User: A tyrosine sits one residue from the end of this target, an SH3b domain-containing protein from Alphaproteobacteria.

The target sequence is: MQSLPLACLLATTVGIPFASAQQIVVPSNRTTEVETGCLVRGLDPNGDGFLALRSGPGTGYPQIGSLRNGDAAYIKAPPKERWLYVENGAINGRETTFRGWIYDAWCEFYP

The starting nanobody is: QVQLQESGGGLVQAGGSLRLSCAASGNPYDLGIMGWYRQAPGKEREFVAAITRNGGTAYADSVKGRFTISRDNAKNTVYLQMNSLKPEDTAVYYCASLFGNYWGQGTQVTVSS

A model of the two together, with the target as the first chain:
């Protein structure tokens, strides 16, 4: 357990707060000038539903984050088999930087 | 600069209804995705409902079927119709512009049992 009360308090036992070491698949057809996006909705399993943000286009890729109903993300490439590459958006109403892949089933597309 | 002002809050008995309004002013060229959020004392702010420019909607599971978000783009106003209110709906309700990072000051909704 905490072997270093001064330094170890923040150390390995807190786990990894983010998946920064995981490589994110960036599609070759990525664009920087897109106003189309996904407003997340319809997540309803047990009231704790979330949409996995993954490092690549598929359930075989690690989850690196999550979005919930009401969150939104910009879509930056054509879909790959219903997987959407997203960069940045709003989480809990705040503009937030992130990137990854989400499955489109819970998207209300906007504008 | 965009200013958001909520109104319509108040005290209501369980089972009752309220309609909140969020008026935008100060050159709101594009209100984009507008949303309602709420925060009860000692709790984290939580999502309630959102509406896109073209009328697409999203709701938190806890309010779906009871609350309805709508907008009137000509008036730059977003509404939240809250029906079948429960004591757990008690909170300060905030209007927000998702991508502009604009927030209103909030309106209190109190639902007594």

How are swaps judged?

Reply: Each candidate is compared with the template, the best design so far. All structures and outcomes here are a model's predictions, with nothing measured in a lab. That tyrosine is target Y110. Swaps are always in the binder, and numbering is sequential along each chain, without an antibody scheme.

User: What does G32I do?

Reply: Predicted binding is greatly reduced. G32, in CDR1, has no lasting target contact, and with isoleucine the model cannot place the binder reliably. A branched side chain may restrict the loop, but the contacts offer no explanation.

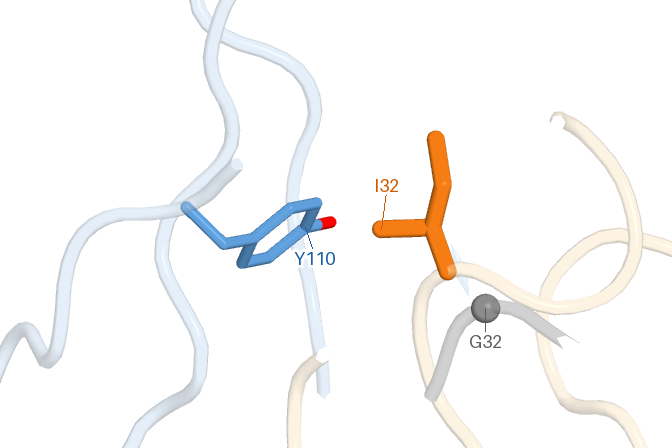
G32I near target Y110, with the old side chain in gray, the new one in orange and target residues in blue. The close-ups each come from a single predicted structure, whose polar contacts are dashed; the text goes by what most predictions agree on, which may be fewer bonds.

User: And Y59D?

Reply: It is computed to be favorable and becomes the template. This CDR2 position only grazes target N69, before and after. A small acid may suit that polar edge better than an aromatic ring, though no new contact shows it.

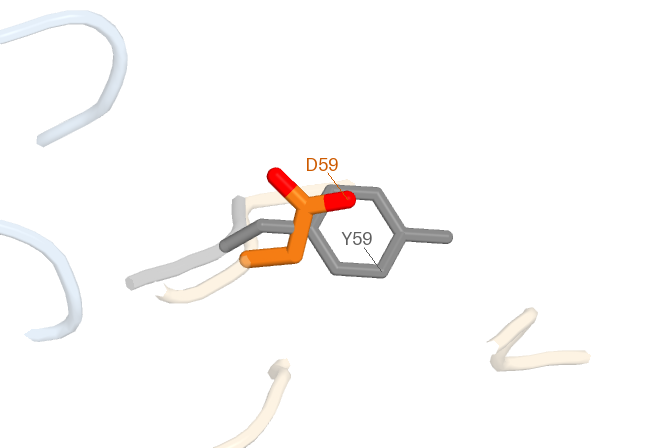
Y59D, with no target residue close enough to draw.

User: What about L98F with F99Y?

Reply: The pair is predicted to strongly destabilize the complex. In CDR3, L98 rests on target A90, while F99 lies against A72, Y74, G89, A90 and Y110. The candidate has no dependable pose. Extra bulk or a hydroxyl could disturb this largely nonpolar patch.

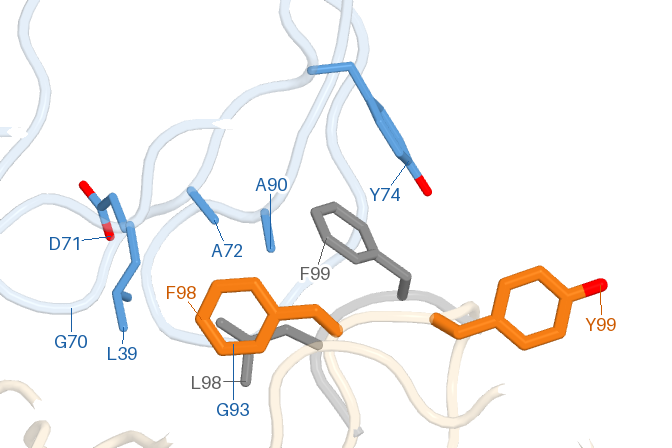
L98F and F99Y overlaid on the earlier pose, near target L39, A72, Y74 and A90.

User: How does N54R fare?

Reply: Predicted binding is essentially unchanged, so the template stays. N54, in CDR2, touches target P111 and hydrogen-bonds to its backbone. Arginine keeps the packing without the hydrogen bonding, which suggests that bonding is dispensable.

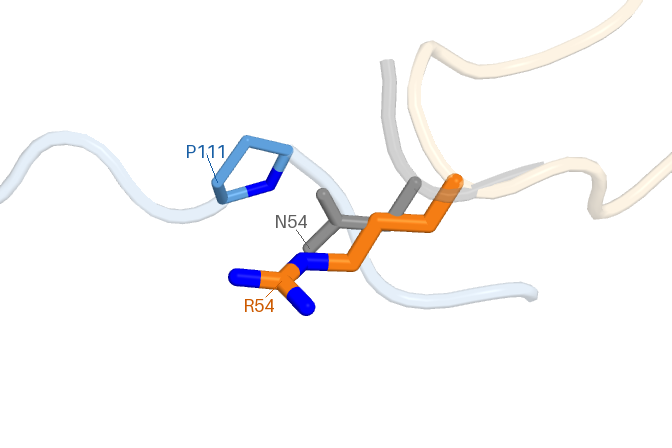
N54R beside target P111.

User: And N54A with N101K?

Reply: Together they are computed to be highly unfavorable. Alanine shortens the side chain meeting target P111, and lysine adds charge where CDR3's N101 brushes target G93, R94 and E95. No clear binding arrangement emerges, and either swap could be responsible.

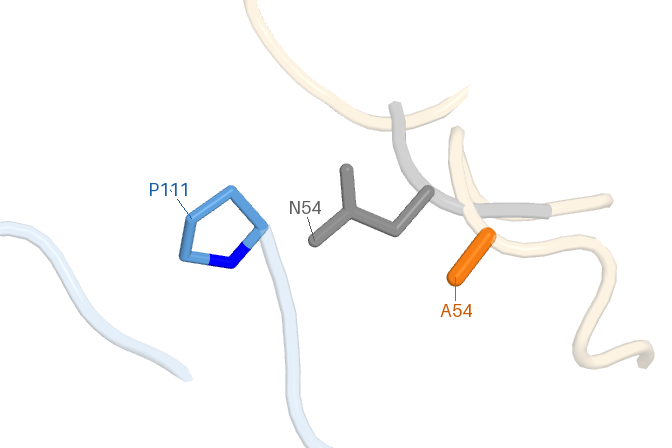
N54A beside target P111.

User: What happens with N54D and L98G?

Reply: Predicted binding is sharply reduced, with no trustworthy pose. Aspartate puts negative charge near target P111, the chain's end, and glycine removes the side chain covering target A90. Both are plausible costs.

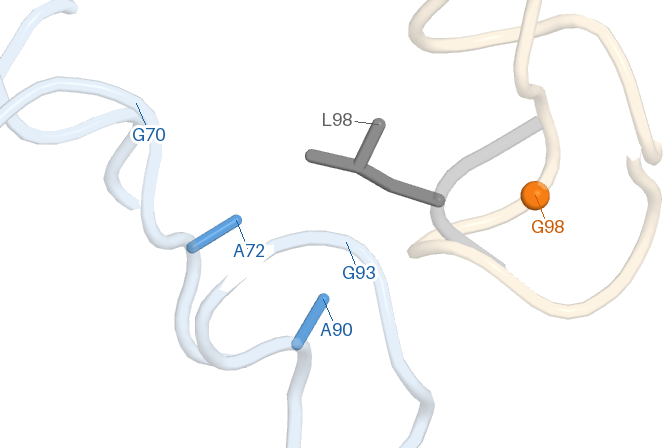
L98G near target G70, A72, A90 and G93.

User: What about T52I?

Reply: This swap alone is predicted to destabilize the complex severely. T52, in CDR2, nestles against target L39 and Y110. Isoleucine might seem suited to those hydrophobic neighbors, yet the binder's placement becomes uncertain. The space may be too tight, or threonine's hydroxyl may support the loop.

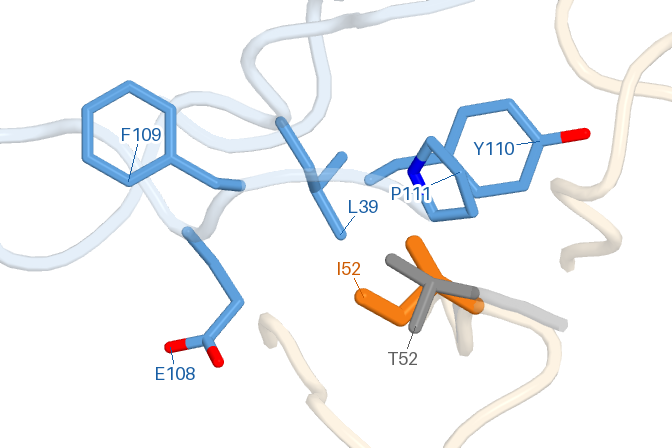
T52I near target L39, E108, Y110 and P111.

User: And T52F with N54M?

Reply: That combination is computed to be very unfavorable. A ring replaces the threonine beside target L39 and Y110, methionine replaces the asparagine at target P111, and the model settles on no pose. Crowding at 52 would fit the T52I result, though methionine may contribute.

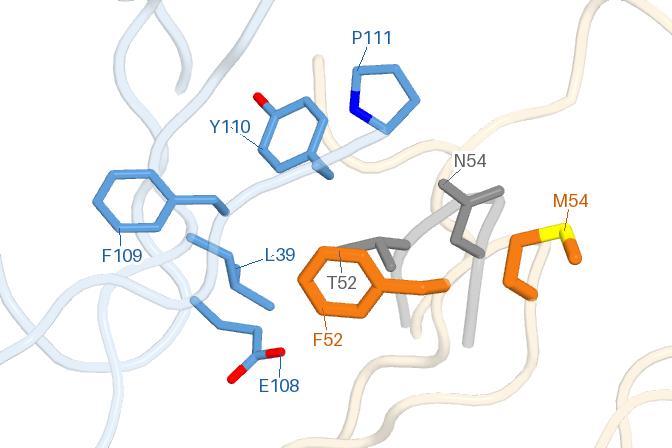
T52F and N54M near target L39, Y110 and P111.

User: How about G56T with N101K?

Reply: Predicted binding is much reduced, and the docking is unresolved. G56 skims target L39 and E108, and its CDR2 turn may need glycine's flexibility. Lysine again replaces N101 near target R94, so the cause is ambiguous.

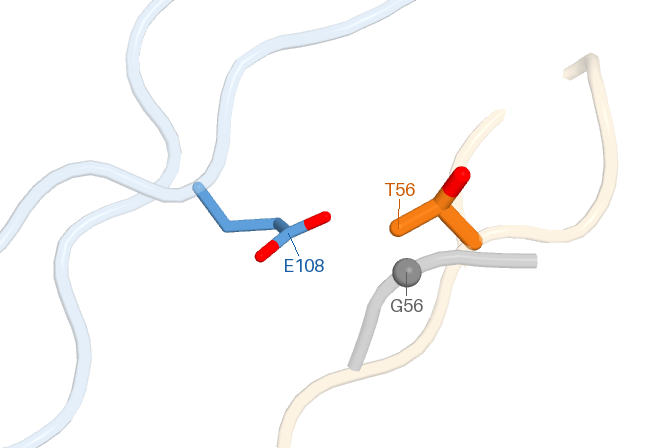
G56T near target E108.

User: What do D59N and L98W do?

Reply: They are predicted to destabilize the complex greatly. Asparagine removes the charge near target N69, while tryptophan puts a large ring system where leucine meets target A90. Crowding is conceivable, but there is no reliable pose to confirm it.

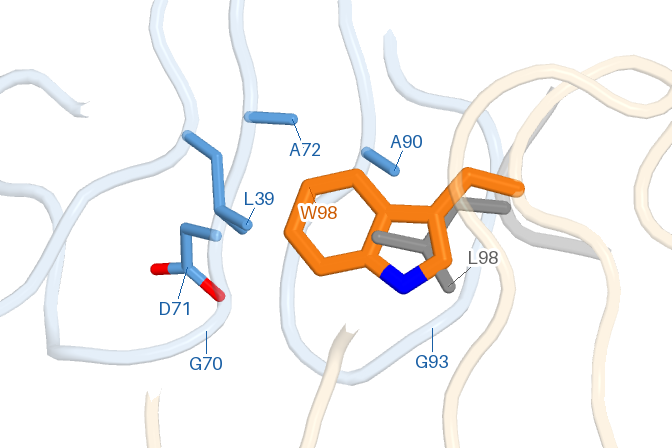
L98W overlaid on the earlier pose, near target G70, A72, A90 and G93.

User: And N54L with F99W?

Reply: The result is computed to be strongly unfavorable, leaving the binder without a convincing position. Leucine removes the polar side chain at target P111. Tryptophan may be too large for F99's spot among target A72, A90 and Y110, although its effect is not isolated.

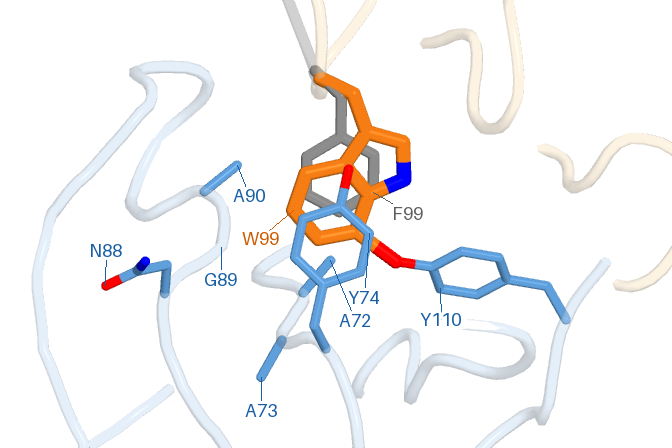
F99W near target A72, Y74, A90 and Y110.

User: What about G56N with L98S?

Reply: Predicted binding is heavily reduced. The glycine near target L39 and E108 gains a side chain, and the leucine on target A90 becomes small and polar. With no credible pose, loop strain cannot be distinguished from lost packing.

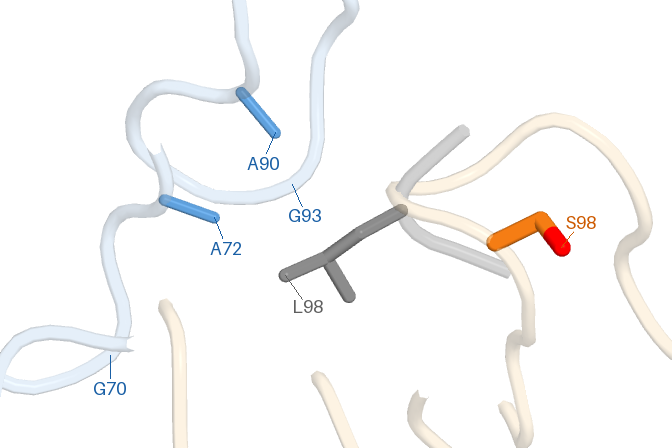
L98S near target G70, A72, A90 and G93.

User: And I33V with L98N?

Reply: This pair is predicted to stabilize the complex and is carried forward. In CDR1, I33 touches target L39 and Y110, whereas the shorter valine keeps only Y110. N98 gives up leucine's contact with target A90, so that contact is evidently not essential.

The binder also shifts. F47 gains a backbone hydrogen bond with target N92, D61 hydrogen-bonds to target N69, and F99 reaches target L39. Meanwhile, Y37 and R45 lose hydrogen bonds to the backbones of target G93 and N92, respectively, and R53 leaves target P111. The new seating may explain the gain, but neither swap can be credited alone.

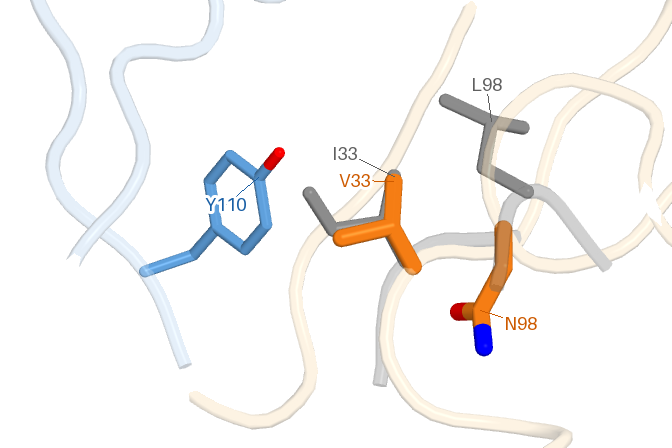
I33V and L98N near target Y110, with the old binder laid onto the new pose.

User: How do T57I and F99Y fare?

Reply: Predicted binding is drastically reduced, and the pose becomes uncertain. T57, in CDR2, only brushes target R41, while F99 now sits against target L39, A72, A90 and Y110. A hydroxyl in that nonpolar setting is the likelier problem, though unproven.

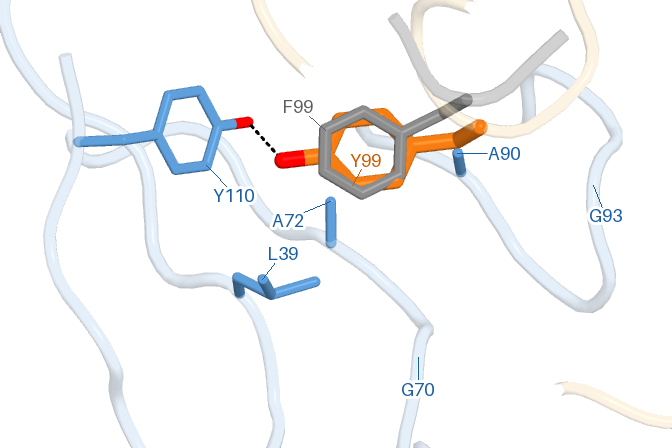
F99Y near target L39, A72, A90 and Y110.

User: What does G32I do on this template?

Reply: It is again computed to be highly unfavorable. Glycine still makes no stable target contact, and isoleucine still yields no dependable pose. The contacts do not reveal why.

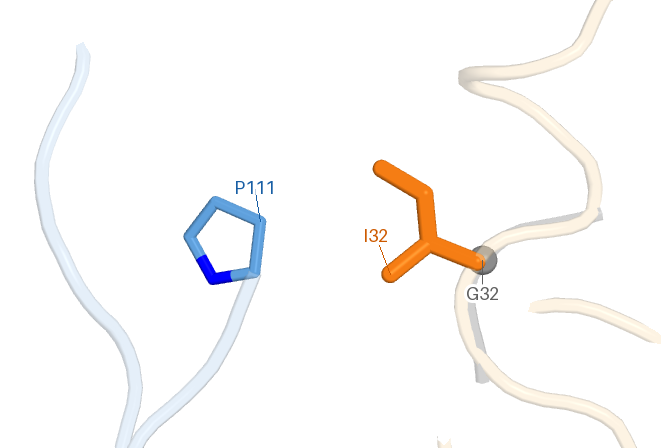
G32I overlaid on the earlier pose, near target P111.

User: And G32I together with N101K?

Reply: Predicted binding is improved, and this becomes the template. I32 now lies against target P111, a reasonable hydrophobic match. Position 101 has no persistent target contact as either asparagine or lysine, yet it is the only difference from the previous candidate. Lysine may act indirectly, through loop shape or overall charge. The contacts do not explain this dependence.

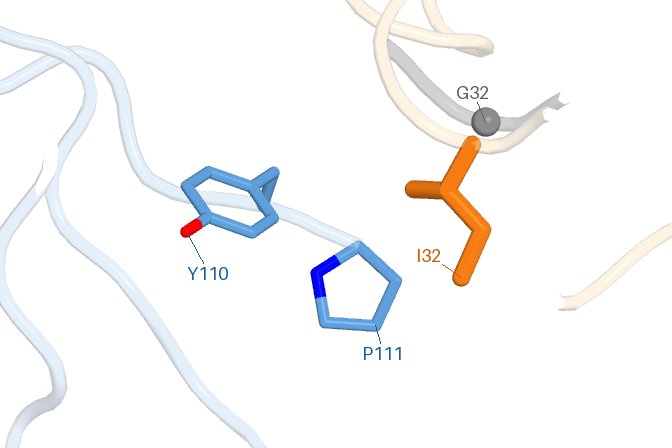
G32I near target Y110 and P111.

User: What about I32P with K101N?

Reply: These swaps are predicted to destabilize the complex substantially. The binder shifts, proline loses isoleucine's contact with target P111, and position 101 remains without a steady partner. Proline may distort CDR1, but losing the lysine could suffice, given how I32 fares alongside N101.

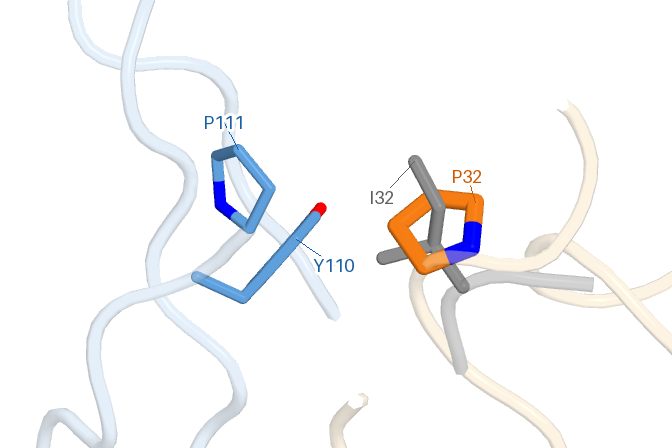
I32P near target Y110 and P111.

User: And T57V?

Reply: Predicted binding is about the same, and the swap is not kept. Threonine and the similarly shaped valine both just skim target R41, so the hydroxyl appears to matter little.

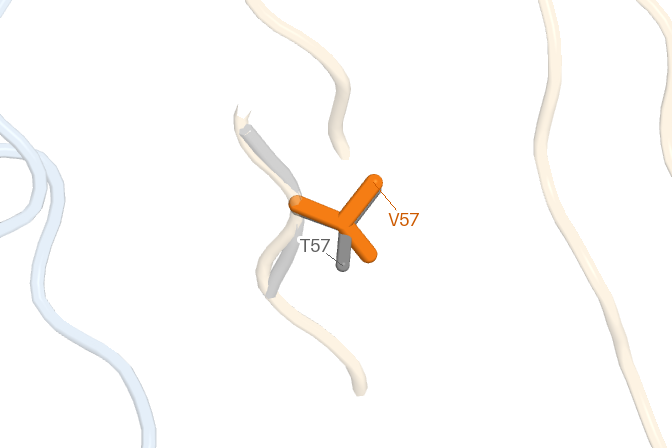
T57V, with no target residue near enough to draw.

User: Which design is best overall?

Reply: The one carrying G32I, I33V, Y59D, L98N and N101K. Its predicted binding is greatly improved over the start, and its interface is modelled with confidence.

Its sequence is: QVQLQESGGGLVQAGGSLRLSCAASGNPYDLIVMGWYRQAPGKEREFVAAITRNGGTADADSVKGRFTISRDNAKNTVYLQMNSLKPEDTAVYYCASNFGKYWGQGTQVTVSS

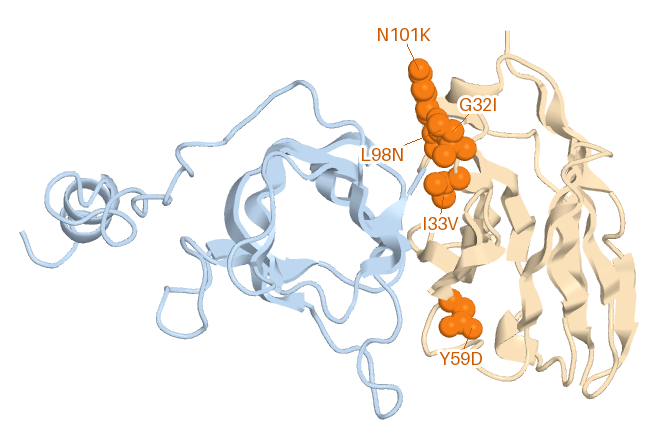
The final complex, with the target in pale blue, the binder in pale orange and side chains that differ from the start as orange spheres.

User: What does this target want from a binder?

Reply: The predictions favor close-fitting, mostly nonpolar side chains over target L39, A72, A90 and Y110. Binder F99 spans that patch, with the compact V33 and T52 against Y110, and the small A50 and A58 against L39. Isoleucine at 32 covers target P111, but is favored only alongside K101.

Framework residues contribute too. Y37 and W103 rest on target G93, F47 meets N69 and G70, and both R45 and F47 make backbone hydrogen bonds with N92. At the edge, aspartate is favored at 59, where it ends up making a backbone hydrogen bond with target N69. Asparagine is accommodated at 98 alongside V33, while R54 and V57 are each tolerated.

The predictions argue against enlarging T52 or introducing I32 without K101. They also discourage tyrosine or tryptophan at 99, large rings at 98, proline at 32 and replacing G56, though that evidence comes entirely from paired swaps.